The binder in this story covers a mostly helical face of an anti-sigma factor antagonist from an Oscillospiraceae bacterium. Leucines and small residues line the middle of that face, with polar and charged side chains around the rim.

The target sequence: MKMQKDVTFSENEKTLIAYIKCDIDHHTARRMREKIDSELFLKKPQLLIIDFSDVGFMDSSGLGLILGRVERATALRASVRVVGLSPTLMKLVRLAGIERVPNLSVSK

The starting binder, a 66-residue minibinder: MEFDDIDDEEFRKQLKRFDESAPEFMKDFKEESKKYPFEDKETKELKEMLLKRFKEFEKTLKKLLQ

The two are predicted to dock like this:
């Protein structure tokens, strides 16, 4: 991962923000989840925010990225919020019904 | 549910991409969940709910794509 541009992070006392920096497919999602999980273990936030503002395209791997992070964060006693989805991606996320998953919120 | 945008070319393109990638996602999700098993009941119930919701999503995708 020479350029390291697939996900970047910021944090405050209780919140970790993961900024997704490229389109999401099977390969990029795998790298992103590994990096996000490492940050979750190191920082142990109360809230993980995954910011999709720079994501123009994703496939079902993006749902996997979200749902896997909910599972991992729940085990670490943290919650997950998804922000920044494009209107098209928001429709797909809502079709998947994941807004009703406990410990996860989805907002603009 | 807002289905008034189903004829949107951008939305249908994304819908088709999700449908085509769904089997690989399901396999990967199940494999990831096994690598990090959680003992508590809440986490096990969450896994089951997530798998069920995705199976329902796959059915919705097929239905919308005809």
């Amino acid at each position: 991962m020479k350029m390291q541009k697939d996900v970047t992070f910021s944090e405050n006392e209780k919140t970790l923000i993961a900024y997704i920096k490229c389109d999401i497919d099977h390969h990029t999602a795998r790298r992103m989840r590994e990096k996000i999980d490492s940050e979750l273990f190191l920082k142990k936030p109360q809230l993980l925010i995954i910011d999709f503002s720079d994501v123009g395209f994703m496939d079902s791997s993006g749902l996997g990225l979200i749902l896997g992070r909910v599972e991992r964060a729940t085990a670490l006693r943290a919650s997950v919020r998804v922000v920044g989805l494009s209107p098209t991606l928001m429709k797909l996320v809502r079709l998947a019904g994941i807004e009703r998953v406990p410990n996860l919120s989805v907002s603009k | 549910m807002e289905f008034d945008d189903i004829d949107d070319e951008e939305f249908r393109k994304q819908l088709k991409r999700f449908d085509e990638s769904a089997p690989e996602f399901m396999k990967d999700f199940k494999e990831e969940s096994k690598k990090y098993p959680f003992e508590d009941k809440e986490t096990k119930e969450l896994k089951e709910m997530l798998l069920k919701r995705f199976k329902e999503f796959e059915k919705t995708l097929k239905k919308l794509l005809q």

Every structure here is computed, and every verdict on binding is a prediction from those models, not a measurement.

The binder's second helix runs past the target's Leu92, the stretch from Phe57 to Ser60, and Arg69. Its third helix lies along the target's Leu67, Leu95 and Val101. Each step makes a few replacements in the binder and is compared with the working design, the best so far.

Would the Phe11His + Arg17Met variant hurt the binder's grip on the target?

Result: Yes, it is predicted to weaken binding. The binder's Phe11, in the second helix, rests against the target's Lys91, Leu92 and Leu95, while the more polar histidine reaches only Thr88. Met17 trades the target's Phe57 for Asp59, whose charge it cannot complement. Either change could be responsible.

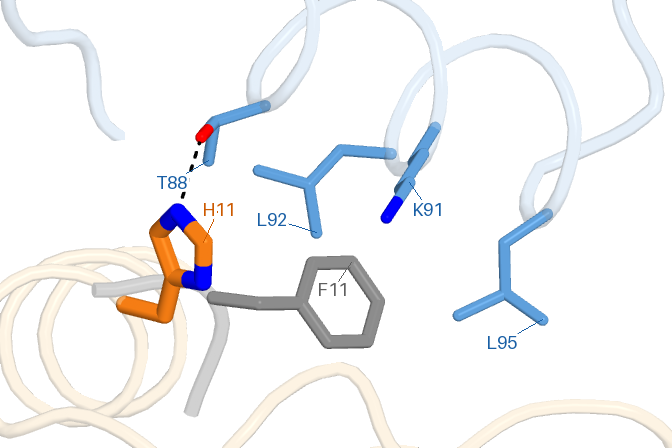
Phe11His beside the target's Thr88, Lys91, Leu92 and Leu95, with the old side chain gray, the new one orange and target residues blue. Throughout, dashed lines are the polar contacts of just the one model drawn; the description keeps to bonds found in a majority of the models.

Does Asp5Glu + Phe29Ala + Glu42Met leave binding intact?

Result: No, the model expects it to impair binding. In the binder's first helix, Asp5 forms a salt bridge with the target's Lys91, which the longer glutamate fails to keep. Ala29 loses the phenylalanine's hydrophobic contact with the target's Leu67, and Met42 lets go of its Thr74.

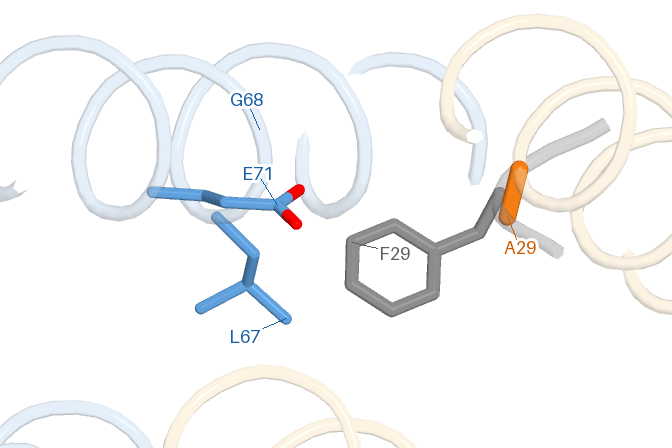
Phe29Ala with the target's Leu67, Gly68 and Glu71.

Tighter or looser binding after Glu10Met + Ser21Tyr + Glu32Asp?

Result: Looser, by prediction, and the model cannot place the binder reliably. In the working design, Ser21 hydrogen-bonds to the target's Ser60, and Glu32 pairs with the target's Arg33 and Arg69. Tyrosine may be too bulky for the first job and aspartate too short for the second. The binder's Glu10 has no lasting contact to lose.

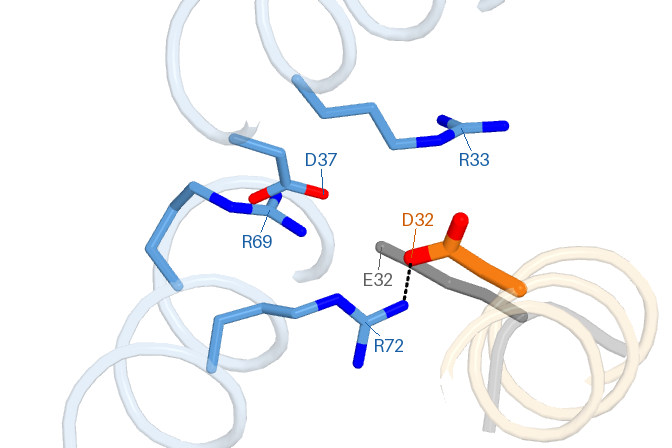
Glu32Asp among the target's Arg33, Asp37, Arg69 and Arg72.

Would Ser33Lys + Phe57Ile loosen the binder's hold?

Result: Yes, the predicted hold is weaker. The binder's Phe57, in the third helix, spans the target's Leu63, Leu95 and Ala96. Isoleucine is hydrophobic too, but touches only Ala96, which suggests that reach matters. Lys33 gives up the serine's hydrogen bond to the target's Glu71 and, despite the opposite charge, forms no salt bridge.

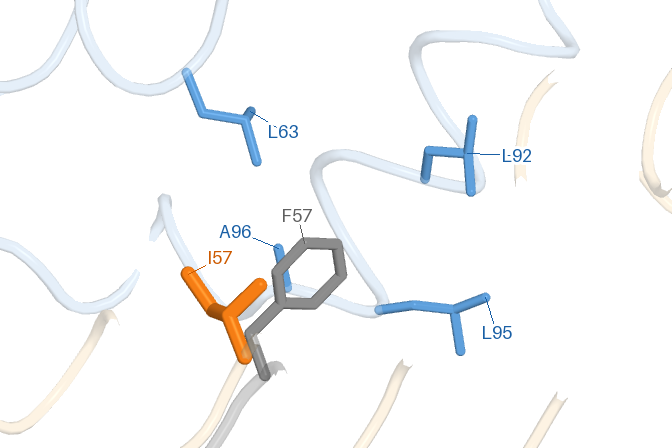
The binder's Phe57Ile with the target's Leu63, Leu92, Leu95 and Ala96.

Does binding survive Phe11Leu + Leu15Gln + Asp28Gly?

Result: No, predicted binding falls sharply, and no trustworthy arrangement of the complex emerges. The binder's Phe11 and Leu15 both cover the target's Leu92, so shrinking one and making the other polar may undermine that patch. Gly28 removes the side chain that hydrogen-bonds to the target's His26, and glycine also tends to destabilize helices.

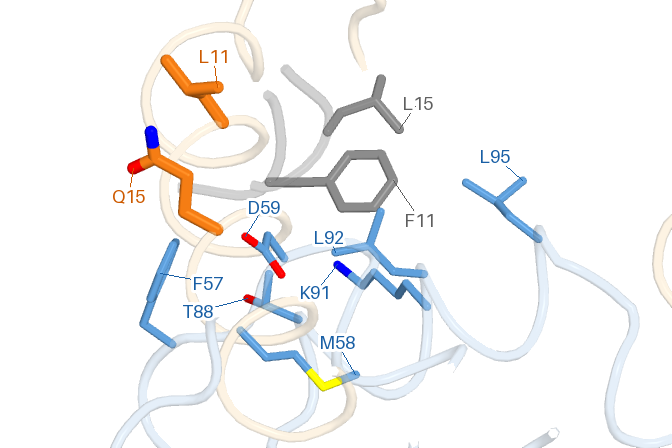
Phe11Leu + Leu15Gln, laid onto the earlier design's pose, with the target's Phe57, Met58, Asp59, Thr88, Lys91, Leu92 and Leu95.

Is binding tighter or looser with Ser21Asp + Ala22Val + Phe38Gly?

Result: Looser in the model, with the binder's placement uncertain. Asp21 puts a negative charge where serine sits against the target's Asp59, a plausible source of repulsion. Gly38 strips a binder loop of the ring that meets the target's Ala75. The original Ala22 only grazes the target's Ser60.

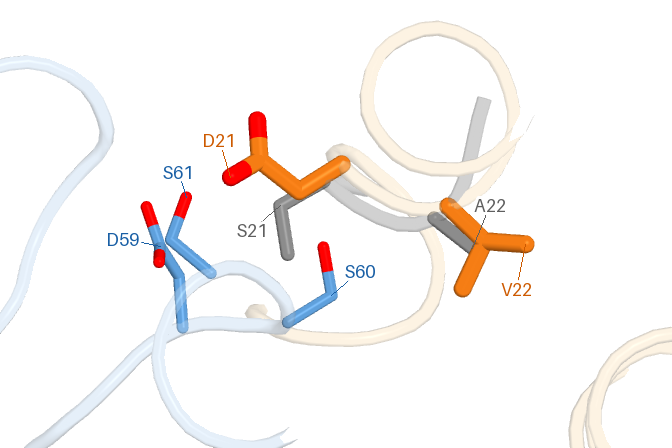
Ser21Asp + Ala22Val near the target's Asp59, Ser60 and Ser61.

Would the Gln14Asn + Ala22Val variant hurt the binder's grip?

Result: No, it is predicted to improve it. The shorter Asn14 keeps the target's Thr88 and Leu92 but releases its Phe57, and Val22 still only brushes its Ser60. The gains appear elsewhere: the binder's Phe18 reaches the target's Leu89, Phe54 meets Leu67, and Arg17 meets Asp59. The helices may settle more snugly, though neither replacement can claim the credit alone. Both enter the working design.

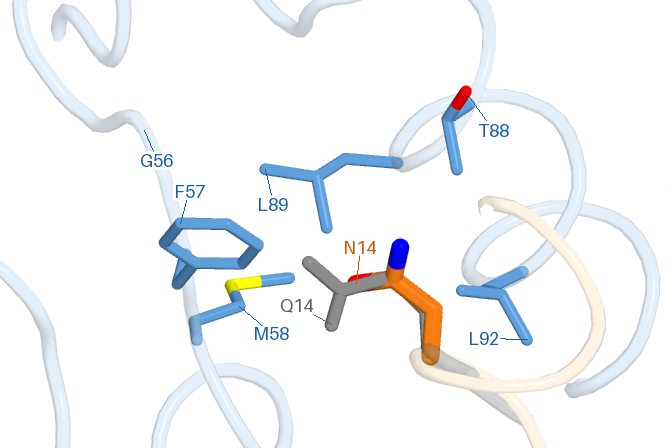
Gln14Asn with the target's Gly56, Phe57, Met58, Thr88, Leu89 and Leu92.

Does Phe18Gln + Ser33Asn leave binding intact?

Result: No, computed binding suffers. The binder's Phe18 sits in a pocket formed by the target's Met58, Asp59, Ser60, Leu63, Leu89 and Leu92. Glutamine hydrogen-bonds to the backbone there but loses Leu63 and Leu89, probably a poor trade in so greasy a site. Asn33 also drops the hydrogen bond to the target's Glu71.

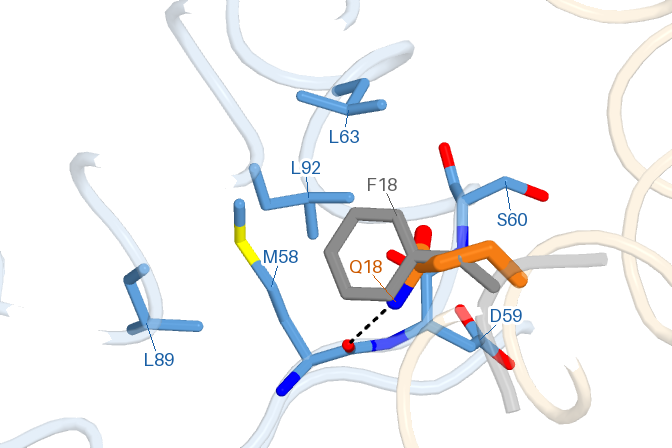
Phe18Gln with the target's Met58, Asp59, Ser60, Leu63, Leu89 and Leu92.

Tighter or looser after Phe11Leu + Glu32Met + Phe38Tyr?

Result: Looser, the model says. Leu11 preserves the contacts with the target's Lys91 and Leu92, so suspicion falls on the other replacements. Neutral Met32 exchanges salt bridges to the target's Arg33, Arg69 and Arg72 for a touch on Gly68. Tyr38 loses the phenylalanine's contacts with the target's Glu71 and Ala75.

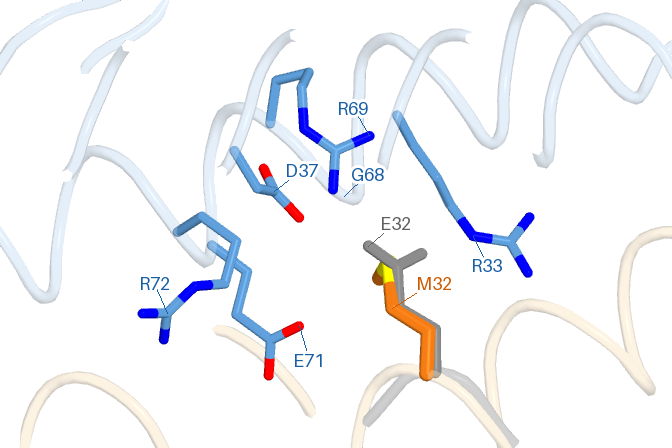
Glu32Met with the target's Arg33, Asp37, Gly68, Arg69, Glu71 and Arg72.

Would Arg17Ser + Glu42Tyr cost the binder some grip?

Result: Yes, weaker binding is expected. The binder's long Arg17 lies across the target's Phe57 and Asp59 and hydrogen-bonds to the backbone of Met58. Serine keeps only the Phe57 contact, and neighboring Phe18 slips off the target's Leu89. Glu42 hardly engages the target and tyrosine adds nothing, making position 17 the likelier cause.

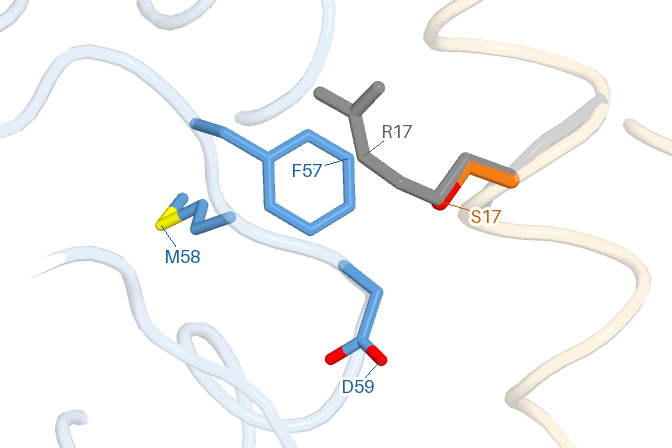
Arg17Ser beside the target's Phe57, Met58 and Asp59.

Does the interface hold up under Asp5Trp + Glu32Gln?

Result: No, predicted binding declines. Trp5 still leans on the target's Lys91, and Gln32 touches its Arg33 and hydrogen-bonds to its Arg69. But both replacements remove a negative charge, and the salt bridges go with it. These basic patches appear to prefer acidic partners.

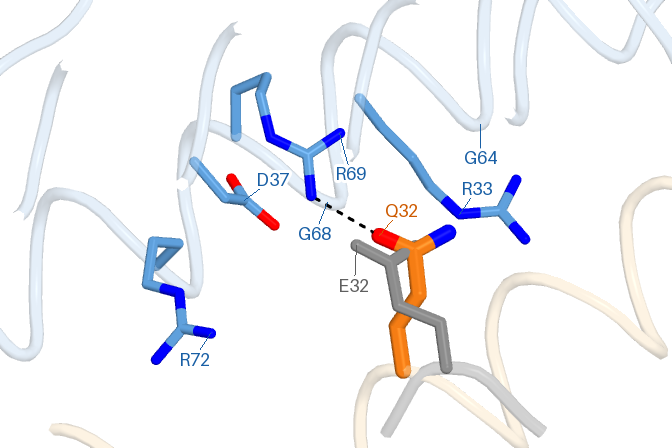
Glu32Gln with the target's Arg33, Asp37, Gly64, Gly68, Arg69 and Arg72.

Tighter or looser binding after Phe25Trp + Leu46Phe + Leu61Val?

Result: Much looser, according to the prediction. Trp25 gains a hydrogen bond to the target's Ser60 but loses Leu63, while Phe46 shifts from the target's Thr74 and Pro102 toward Glu71 and Val101. Val61, like the leucine, only skims the target's Leu95. The binder's Phe29, Ser33 and Met49 all lose contacts, as though the larger rings were wedging the proteins apart.

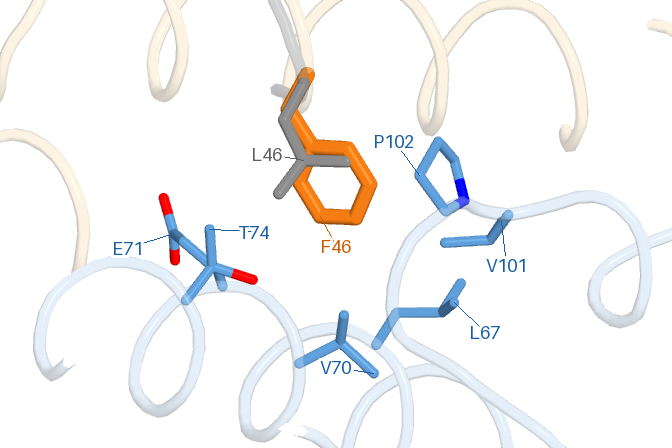
Leu46Phe with the target's Leu67, Val70, Glu71, Thr74, Val101 and Pro102.

Would the Glu10Tyr + Phe25Tyr variant weaken the binder's hold?

Result: Yes, the modeled hold weakens. Tyr10 settles against the target's Thr88, which glutamate scarcely reaches. Tyr25 stays on the target's Ser60 and Gly64 but, like tryptophan, loses Leu63. That surface may leave little room for an extra hydroxyl, though the contacts do not settle the cause.

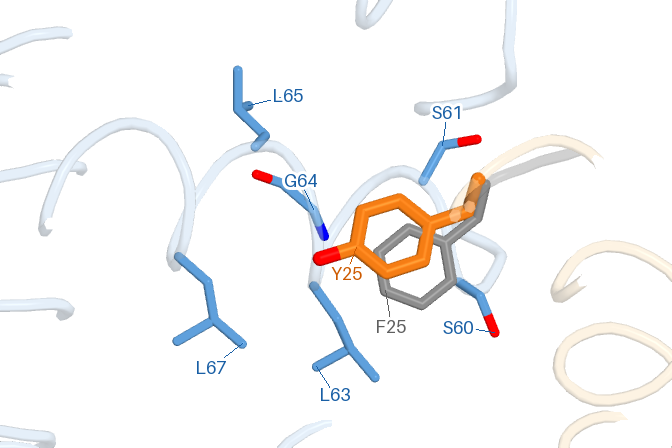
Phe25Tyr with the target's Ser60, Ser61, Leu63, Gly64, Leu65 and Leu67.

Does Phe25Ala + Met49Phe + Leu50Met leave binding intact?

Result: Yes, and predicted binding improves greatly. In the third helix, Phe49 extends the methionine's contact with the target's Pro102 to Arg100 and Val101. Met50 keeps the target's Leu67 and Val101 and adds Glu71. Ala25 touches only the target's Ser60, while the binder's Phe54 now meets Leu63 and Gly64, perhaps using the vacated space.

The binder's Glu32 loses its salt bridge to the target's Arg33, and Ser21 loses its bond to the Ser60 side chain, but better packing seems to outweigh both. The replacements, whose separate shares are unknown, all join the working design.

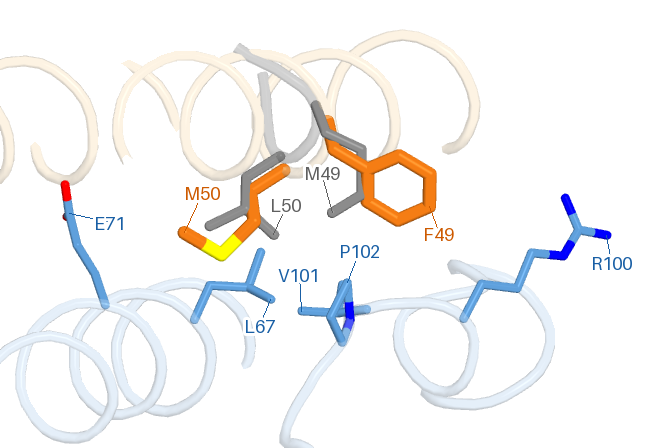
Met49Phe + Leu50Met with the target's Leu67, Glu71, Arg100, Val101 and Pro102.

Tighter or looser with Glu2Leu + Tyr36Arg?

Result: Neither, really, in the model. Near the binder's tip, Leu2 makes a new contact with the target's Leu95. In the loop, Arg36 stays against the target's Arg72 and forms a salt bridge with Asp37, but brings positive charge close to Arg69 and Arg72. Gains and penalties may cancel, and the working design stands.

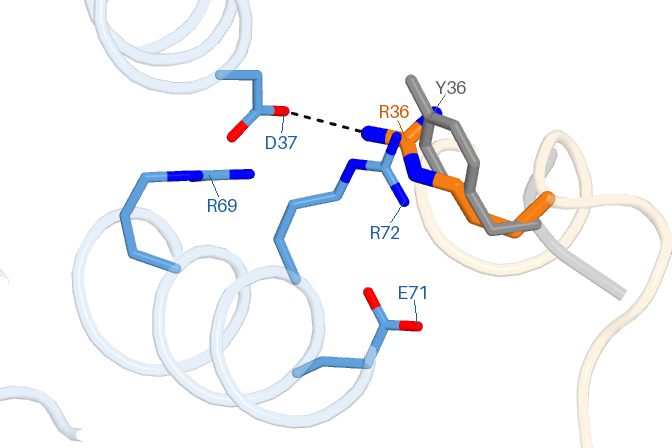
Tyr36Arg among the target's Asp37, Arg69, Glu71 and Arg72.

Would Phe11Ile + Lys13Arg hurt the binder's grip?

Result: No, predicted binding holds steady. Ile11 gives up the ring's close fit to the target's Lys91 and Leu92, while Glu10 gains a hydrogen bond to the target's Thr88, possibly compensating. Position 13 has no stable contact either way. Phe11 evidently is not essential here, but neither replacement is kept.

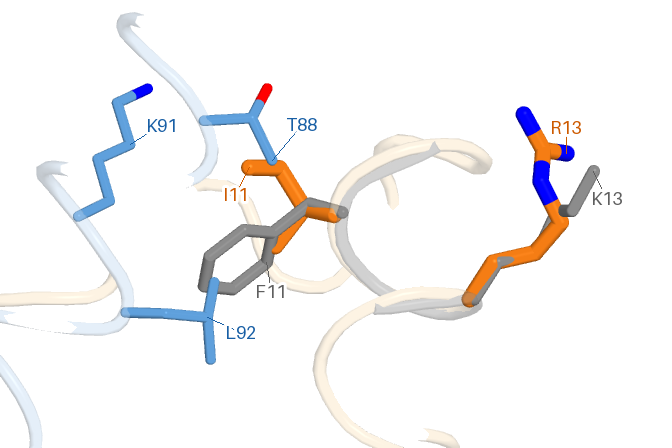
Phe11Ile + Lys13Arg with the target's Thr88, Lys91 and Leu92.

Does Phe18Met + Arg53Leu leave binding intact?

Result: Yes, the prediction is essentially unchanged. Met18 loses the target's Met58 and Leu89 but, unlike glutamine, keeps Leu63 along with Leu92. Leu53 touches the target's Gly97 and removes a positive charge near its Arg100, which now pairs with the binder's Glu56. That relief may offset a less completely filled pocket. The working design stays as it is.

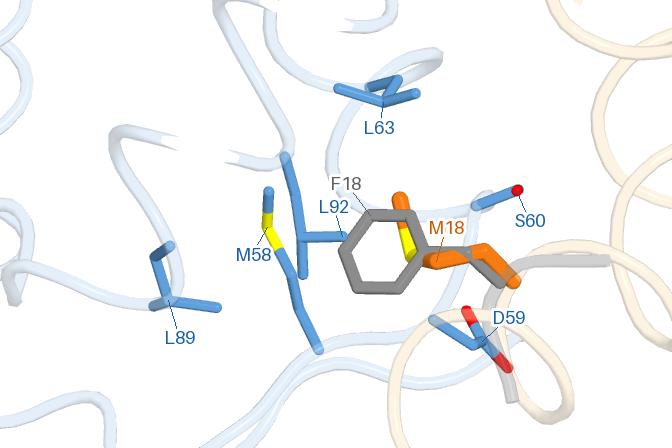
Phe18Met with the target's Met58, Asp59, Ser60, Leu63, Leu89 and Leu92.

Tighter or looser binding after Leu15Asp + Tyr36Phe?

Result: Looser, as computed. Phe36 adds the target's Glu71 and Ala75 to the tyrosine's contact with Arg72. Asp15, however, puts a charge beside the target's hydrophobic Leu92. The binder's Phe11 loses that leucine and Asp5 loses its salt bridge to the target's Lys91, so Leu15 may support its neighbors despite touching the target only lightly.

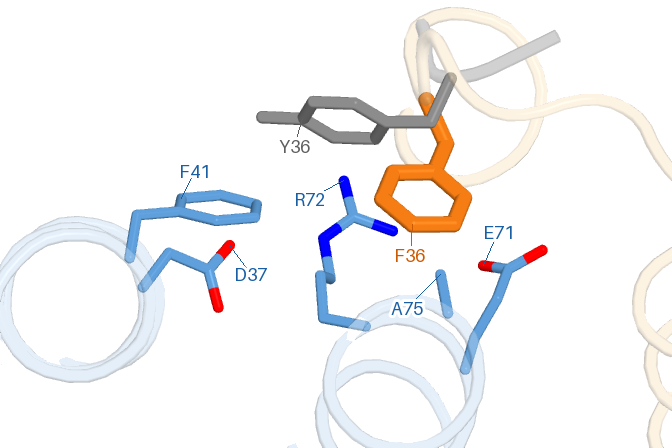
Tyr36Phe with the target's Asp37, Phe41, Glu71, Arg72 and Ala75.

The best design overall carries Gln14Asn + Ala22Val + Phe25Ala + Met49Phe + Leu50Met. It is predicted to bind far better than the starting binder, with a confidently modeled interface.

Its sequence: MEFDDIDDEEFRKNLKRFDESVPEAMKDFKEESKKYPFEDKETKELKEFMLKRFKEFEKTLKKLLQ

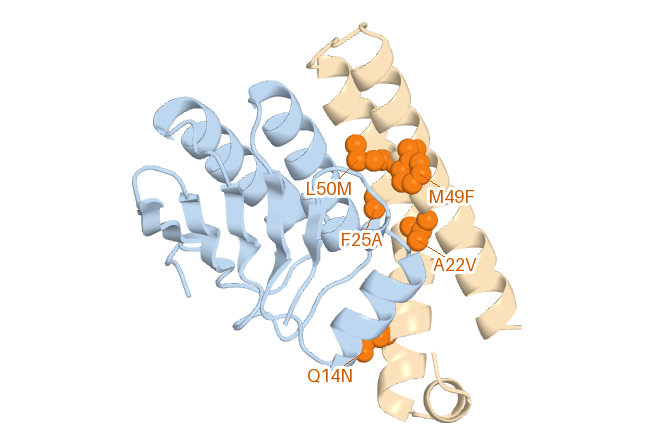
The whole final complex, with the target pale blue, the binder pale orange and the side chains that differ from the start shown as orange spheres.

So what does this target want? Since replacements come in groups, each preference is an inference, but the predictions chiefly favor well-fitted hydrophobic packing. Binder position 18 needs a large nonpolar side chain against the target's Leu63 and Leu92, with phenylalanine favored and methionine apparently tolerated. The binder's Phe29, Phe54 and Phe57 cover the target's Leu63, Leu67 and Leu95, while Phe49 and Met50 extend the interface to its Val101. The favored combination pairs these with a small residue at binder position 25.

Around the rim, the predictions favor the binder's Asp5 and Glu32 facing the target's Lys91 and Arg69, Arg17 beside its Asp59, and small serines at 21 and 33 for hydrogen bonds to its Ser60 and Glu71. They argue against larger rings at binder position 25, polar residues at 15 or 18, and removing the negative charge at 5 or 32.